Interviewer: Which surface of the target does the binder cover?

Designer: A stretch of helices and neighbouring loops on a hemerythrin domain-containing protein from Chitinophagaceae. Two helices of the 80-residue minibinder lie against it. Structures and outcomes alike are computed, with nothing measured experimentally.

Interviewer: The target sequence is: MKRDEAIAPLSREHHSTLILAQLLKLHAPVYNGLPASVADKITYAREQFNSTIQHHFQQEENMLELTKGINTEMDTLAGEIKNEHRQLTALFNSLDTAADPEKTMDTLANMLQDHIRKEERVLFPLLQQHCTEDQLQQVHKLLH

The starting binder, our first working design, is: MSKRLLRRNIRLGYNIVETLLQRGMPTEDLVELIRDFLEFWEGFADEYPDDPEMVEEIEEGLEALRELREEFLEQIRRRR

Modelled complex:
């Protein structure tokens, strides 16, 4: 499904974030162009979080506030997304101090992949289906 | 997103899918991963209306991913 231009910037960030998810999975092979050691993967993940993903989560939550109240299904989903952002943020922040960093990385990777799929396959289609043109214009201003 | 970053991300997506295939990831999971990548990139050419080189690169990347997905789907259909 083609993304509405208003939300397309979020999908662009999901591509790099899904790449990160593959990198962090337990037993991930070495990928050409990506870090190989556990330490380098943690550094890369923290850099991606600090430079892009943290802001991405905030942008999504700002969008969800602009589109609040359309219907109960979407408001419930918005709550799930916000809760997942808190859980993912805690996992990113714990990477440096985790007792078992590879296990923490794998948990983060799988949760991040599932989160992205929920947004791309459920949230974004619902936003495109139910948002008014005024709401999409407000979202456009927020994300552009 | 810069054109350089976009090109890098497309290349990394291919590298990941190819590497996972070589390491024995189930074909069904590869099909789903390609679906994720296609969902991100569909429509991005419209964001570069005055850059035909960039439009061509995005469309070539999408077509390559679609072809790869179809190859994997055909493999799934042949499995006994």
């Amino acid at each position: 499904m083609k993304r509405d231009e208003a939300i397309a910037p979020l999908s662009r960030e999901h591509h790099s974030t899904l790449i990160l998810a593959q990198l962090l999975k337990l037993h991930a092979p070495v990928y050409n162009g990506l870090p190989a050691s556990v330490a380098d993967k943690i550094t890369y993940a923290r850099e991606q979080f600090n430079s892009t993903i943290q802001h991405h989560f905030q942008q999504e939550e700002n969008m969800l506030e602009l589109t609040k109240g359309i219907n109960t299904e979407m408001d419930t989903l918005a709550g799930e997304i916000k809760n997942e952002h808190r859980q993912l943020t805690a996992l990113f922040n714990s990477l440096d101090t985790a007792a078992d960093p590879e296990k923490t990385m794998d948990t983060l990777a799988n949760m991040l992949q599932d989160h992205i799929r929920k947004e791309e396959r459920v949230l974004f289609p619902l936003l495109q289906q139910h948002c008014t043109e005024d709401q999409l214009q407000q979202v456009h201003k927020l994300l552009h | 997103m810069s054109k350089r970053l976009l090109r890098r991300n497309i290349r990394l997506g291919y590298n990941i899918v190819e590497t996972l295939l070589q390491r024995g990831m189930p074909t069904e999971d590869l099909v789903e991963l390609i679906r994720d990548f296609l969902e991100f990139w569909e429509g991005f050419a419209d964001e570069y209306p005055d850059d035909p080189e960039m439009v061509e690169e995005i469309e070539e990347g999408l077509e390559a991913l679609r072809e790869l997905r179809e190859e994997f789907l055909e493999q799934i259909r042949r499995r006994r």

What happens when binder phenylalanine 37, which rests against the target's His15 and Leu18, changes to leucine?

Designer: The design ranks about the same, so Phe37 stays. Leucine only grazes His15, suggesting that the ring's extra contact is dispensable.

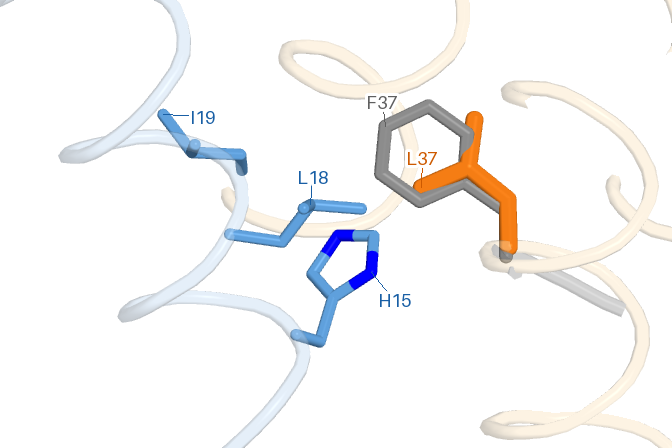
Phenylalanine 37 to leucine near target His15, Leu18 and Ile19, with the old side chain gray, the new one orange and target residues blue. In every panel, a dashed line is a polar contact in that particular model; the text goes by what most predictions agree on, which may be fewer bonds.

Interviewer: Binder Glu32 forms a salt bridge with target Arg121. What about glutamate 32 to alanine?

Designer: The ranking holds steady. Alanine loses the bridge and just brushes target Arg117. Binder Asp36 also pairs with Arg121, which may cushion the loss.

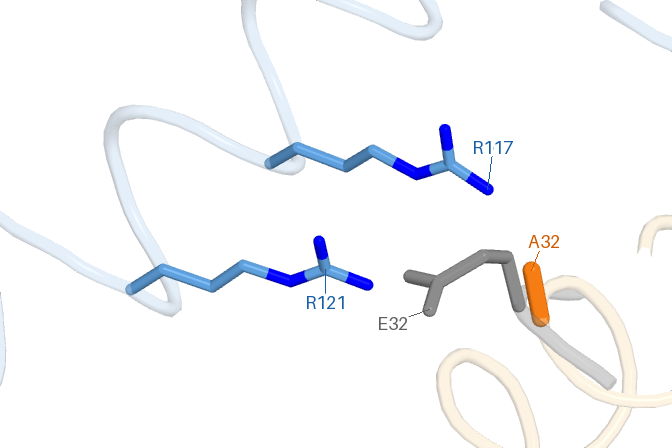
Glutamate 32 to alanine, with target Arg117 and Arg121.

Interviewer: And leucine 12 to isoleucine? The leucine touches the target's Ile19, Gly33 and Leu34.

Designer: It ranks level with the working design. Isoleucine misses Gly33 but keeps the two hydrophobic partners, which probably matter more.

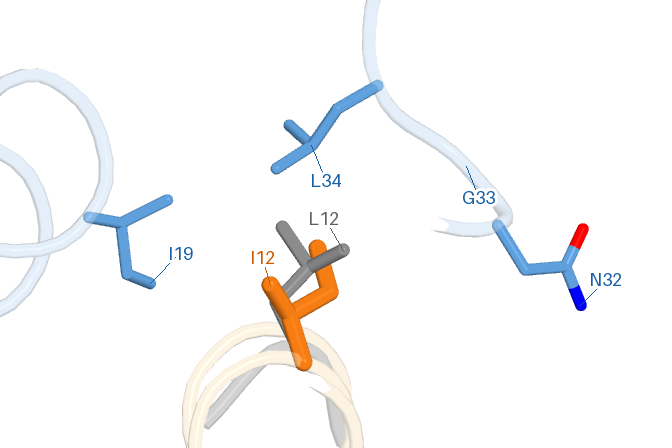
Leucine 12 to isoleucine, with target Ile19, Gly33 and Leu34.

Interviewer: How does glutamate 47 to serine fare, given the glutamate's salt bridge to target Arg12?

Designer: Neither better nor worse. Serine hydrogen-bonds to the same arginine, so a neutral polar partner seems sufficient.

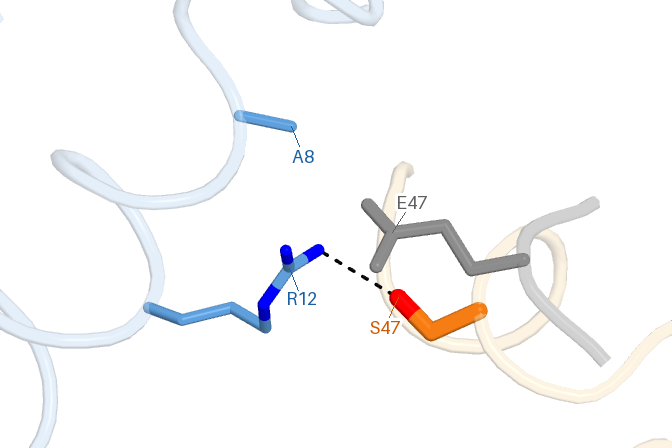
Glutamate 47 to serine, with target Ala8 and Arg12.

Interviewer: Binder Thr19 lies against Pro29 and Tyr31 in a target loop. What does threonine 19 to tryptophan do?

Designer: It ranks far worse. Tryptophan touches Tyr31 but not Pro29, while binder Leu12 loses target Leu34 and binder Leu20 loses Tyr31. The bulky ring likely keeps the first helix from settling against the loop.

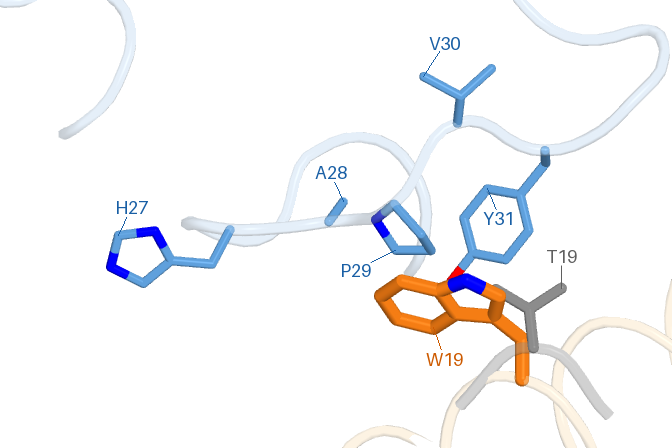
Threonine 19 to tryptophan, with target Pro29, Val30 and Tyr31.

Interviewer: Binder Arg23 also leans on target Pro29. What comes of arginine 23 to lysine?

Designer: No real change in rank. Lysine keeps the contact, presumably because either long side chain can lay its carbons against proline.

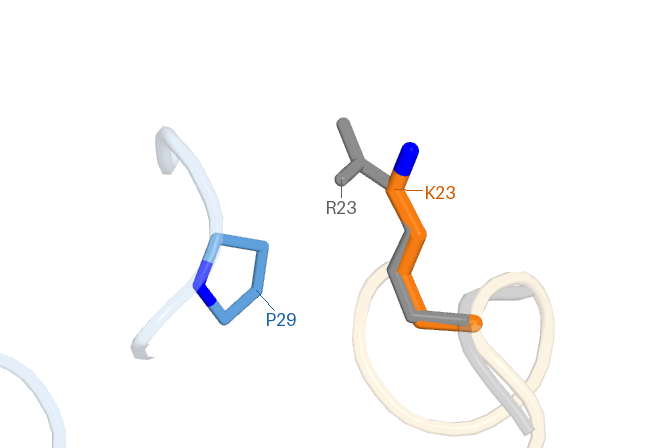
Arginine 23 to lysine, with target Pro29.

Interviewer: What about aspartate 46 to glutamine, where the aspartate has a salt bridge to target Lys2?

Designer: The two rank alike. Glutamine hardly reaches Lys2, so that charge pair at the target's chain end appears to contribute little. The working design is still the starting sequence.

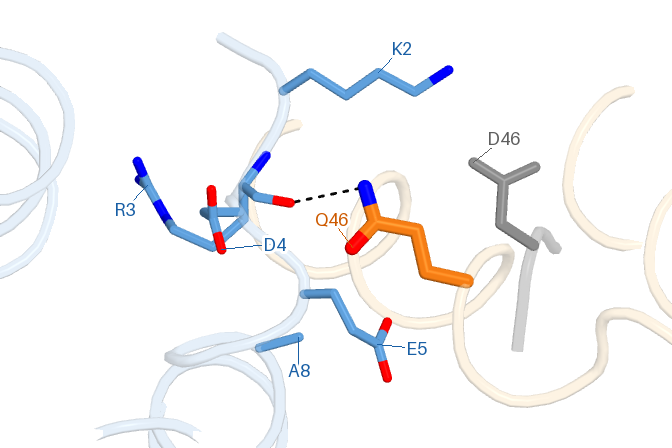
Aspartate 46 to glutamine, with target Lys2, Arg3 and Asp4.

Interviewer: Binder Ile10, in the first helix, only skims target His15. How does isoleucine 10 to leucine turn out?

Designer: It ranks better and becomes the working design. Leucine makes the same faint contact. Elsewhere, binder Glu42 gains target Lys2 and binder Leu12 loses target Ile19. Those shifts don't explain the gain, though leucine's greater preference for helices might.

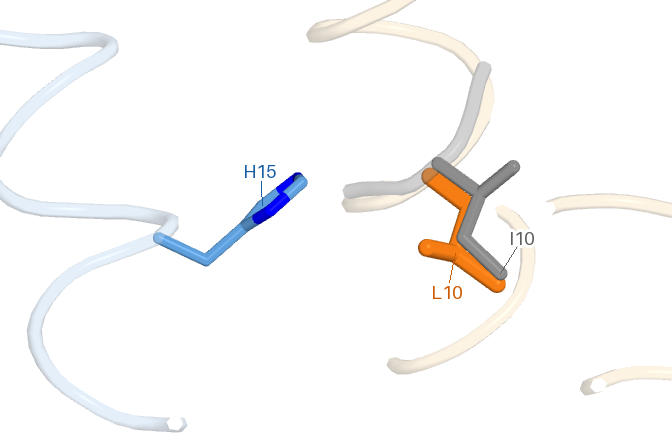
Isoleucine 10 to leucine, with target His15.

Interviewer: Binder Ile16 nestles among the target's Ile19, Gln22 and Tyr31. And isoleucine 16 to threonine?

Designer: That ranks much like the working design. Threonine keeps Gln22 and Tyr31 but loses Ile19, and binder Leu12 slips off target Gly33. A compact, uncharged, branched side chain apparently still fits.

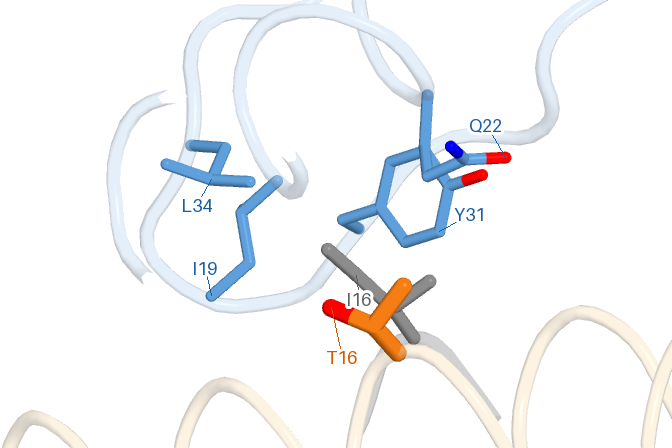
Isoleucine 16 to threonine, with target Ile19, Gln22 and Tyr31.

Interviewer: Binder Phe40, in the second helix, contacts the target's Ser11, His14, His15, Leu18, Ile116 and Glu120. What does phenylalanine 40 to tyrosine bring?

Designer: A worse ranking. Tyrosine keeps those partners except Ser11. Despite some new contacts elsewhere, binder Asn9 loses a backbone hydrogen bond with His15, and binder Trp41 loses target Arg12. The added hydroxyl may crowd the site and shift the binder.

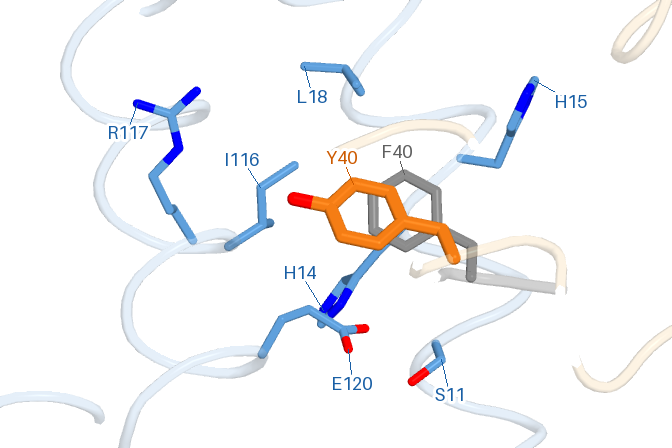
Phenylalanine 40 to tyrosine, with target Ser11, His14, His15, Leu18, Ile116 and Glu120.

Interviewer: What about glutamine 75 to glutamate, in the third helix? The glutamine has no lasting contact with the target.

Designer: The rank stays put. Glutamate makes no lasting contact either, so its charge probably sits too far away to matter.

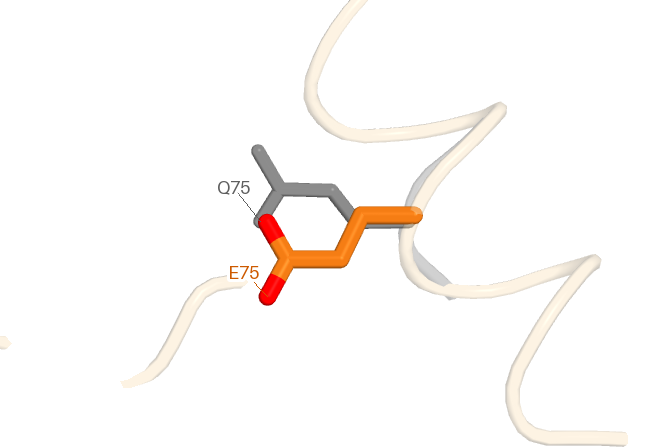
Glutamine 75 to glutamate, with no target residue close enough to draw.

Interviewer: Binder Asp36 touches the target's Leu18 and Arg117, and forms salt bridges with Arg117 and Arg121. How does aspartate 36 to glutamate compare?

Designer: It comes out about even. Glutamate preserves all those interactions, with some reshuffling around it. The flexible arginines can likely accommodate either length of acid.

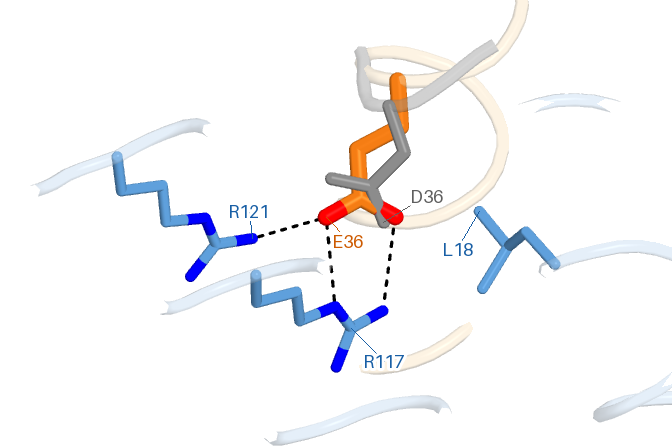
Aspartate 36 to glutamate, with target Leu18, Arg117 and Arg121.

Interviewer: Binder Leu33 sits against the target's Leu18 and Gln22. What follows from leucine 33 to lysine?

Designer: The design ranks far worse. Lysine hydrogen-bonds to the target's Gln22 and Gln113, but gives up Leu18 and brings its charge near target Lys25 and Arg117. Repulsion and lost hydrophobic contact probably outweigh the new bonds.

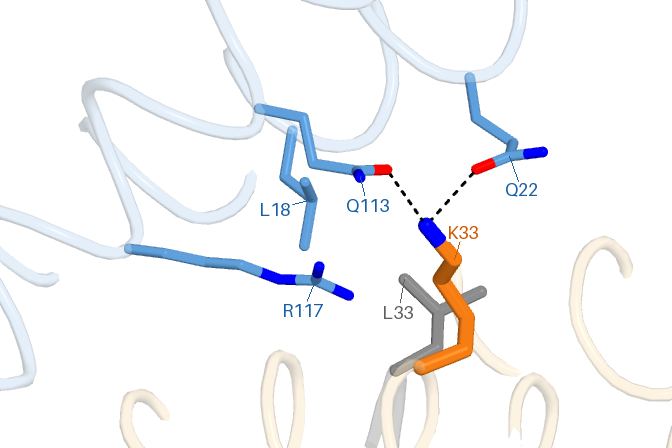
Leucine 33 to lysine, with target Leu18, Gln22, Gln113 and Arg117.

Interviewer: In the working design, binder Phe37 touches the target's His15, Leu18 and Ile19. What about phenylalanine 37 to arginine?

Designer: That one ranks far worse. Arginine keeps only His15, and binder Leu33 loses both Leu18 and Gln22 on the target. Since leucine was tolerated earlier, the likely problem is a long, charged side chain on a hydrophobic patch, rather than the missing ring.

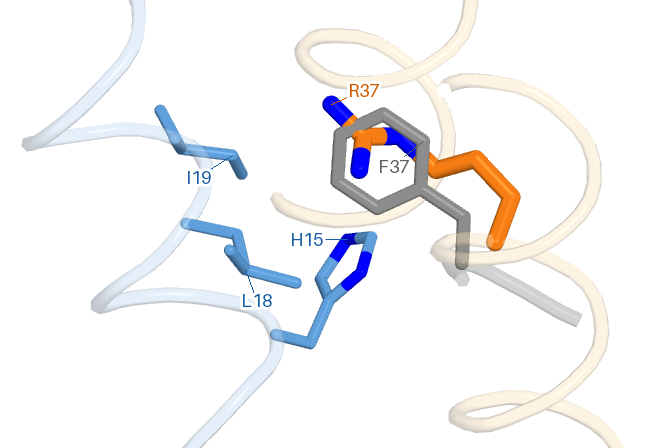
Phenylalanine 37 to arginine, with target His15, Leu18 and Ile19.

Interviewer: And isoleucine 16 to lysine, where the isoleucine meets the target's Ile19, Gln22 and Tyr31?

Designer: It ranks far below the working design. The prediction finds no reliable placement for the binder, so its contacts can't be described. Threonine fit here, which suggests that lysine's length or buried charge is the trouble.

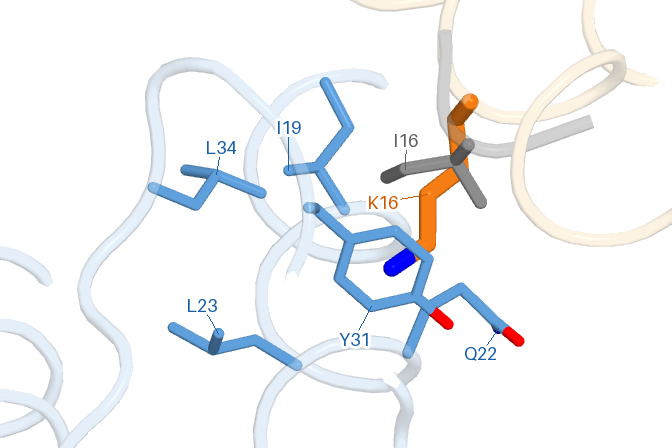
Isoleucine 16 to lysine, laid onto the earlier design's pose, with target Ile19, Gln22, Tyr31 and Leu34.

Interviewer: What does phenylalanine 40 to leucine do to that broad contact with the target's Ser11, His14, His15, Leu18, Ile116 and Glu120?

Designer: The ranking is essentially unchanged. Leucine lets go of Leu18 and Ile116 but keeps the others, and binder Phe44 gains His15. The site seems to accept a smaller side chain more readily than a larger one.

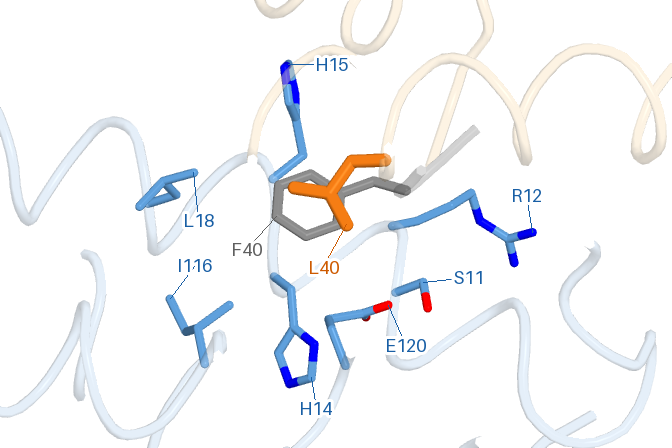
Phenylalanine 40 to leucine, with target Ser11, His14, His15, Leu18, Ile116 and Glu120.

Interviewer: And phenylalanine 40 to histidine, starting from those same contacts?

Designer: This ranks better, and joins Leu10 in the working design. Histidine touches just the target's Ser11 and His15, and hydrogen-bonds to His15, while binder Trp41 loses its own hydrogen bond there. Binder Asn15 and Glu32 gain hydrogen bonds involving backbone, with target Asn32 and Arg121 respectively. A compact polar ring may be the advantage: tyrosine is bulkier, and leucine's side chain cannot hydrogen-bond.

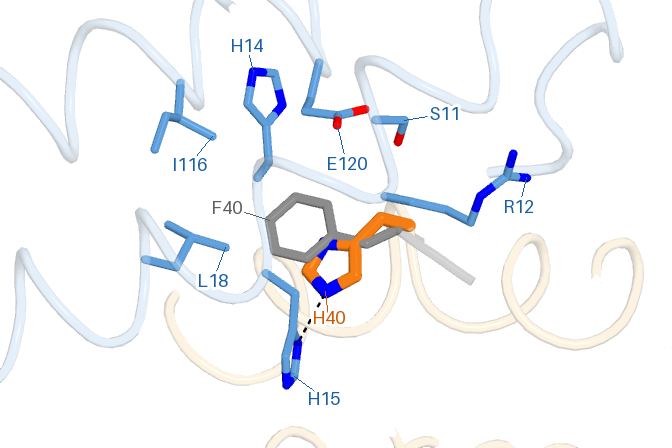
Phenylalanine 40 to histidine, with target Ser11, His14, His15, Leu18 and Glu120.

Interviewer: Binder Trp41 still rests on target His15. What about tryptophan 41 to glutamine?

Designer: It ranks worse, so tryptophan stays. Glutamine also touches His15, but the new hydrogen bonds from binder Asn15 and Glu32 vanish, even as binder Glu39 gains interactions. The broad ring may help hold the binder in position.

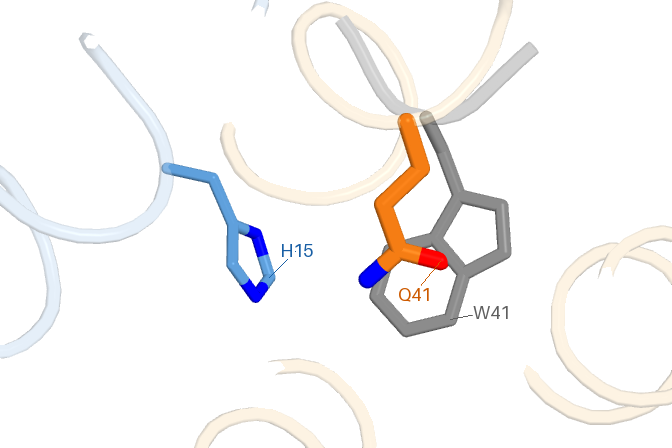
Tryptophan 41 to glutamine, with target His15.

Interviewer: Which design is best overall?

Designer: The one carrying two mutations, isoleucine 10 to leucine and phenylalanine 40 to histidine. It ranks far better than the start, and its interface is predicted with confidence.

Its sequence is: MSKRLLRRNLRLGYNIVETLLQRGMPTEDLVELIRDFLEHWEGFADEYPDDPEMVEEIEEGLEALRELREEFLEQIRRRR

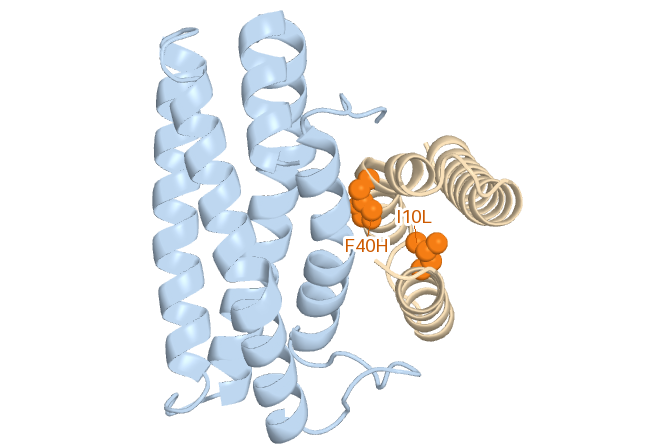
The whole final complex, with the target pale blue, the binder pale orange and the changed side chains as orange spheres.

Interviewer: So what does this target want from a binder?

Designer: The predictions favor uncharged side chains over the target's Leu18, Ile19 and Tyr31: hydrophobic ones at binder positions 12, 33 and 37, and compact ones at 16 and 19. Around target His15, they favor histidine at binder position 40 and tryptophan at 41, with leucine at 10 perhaps helping indirectly. Either acid at binder position 36 suits the target's Arg117 and Arg121, while the salt bridges from binder positions 32, 46 and 47 each appear dispensable. They disfavor added bulk at binder positions 19 and 40, glutamine at 41 and, especially, long positively charged side chains at 16, 33 and 37.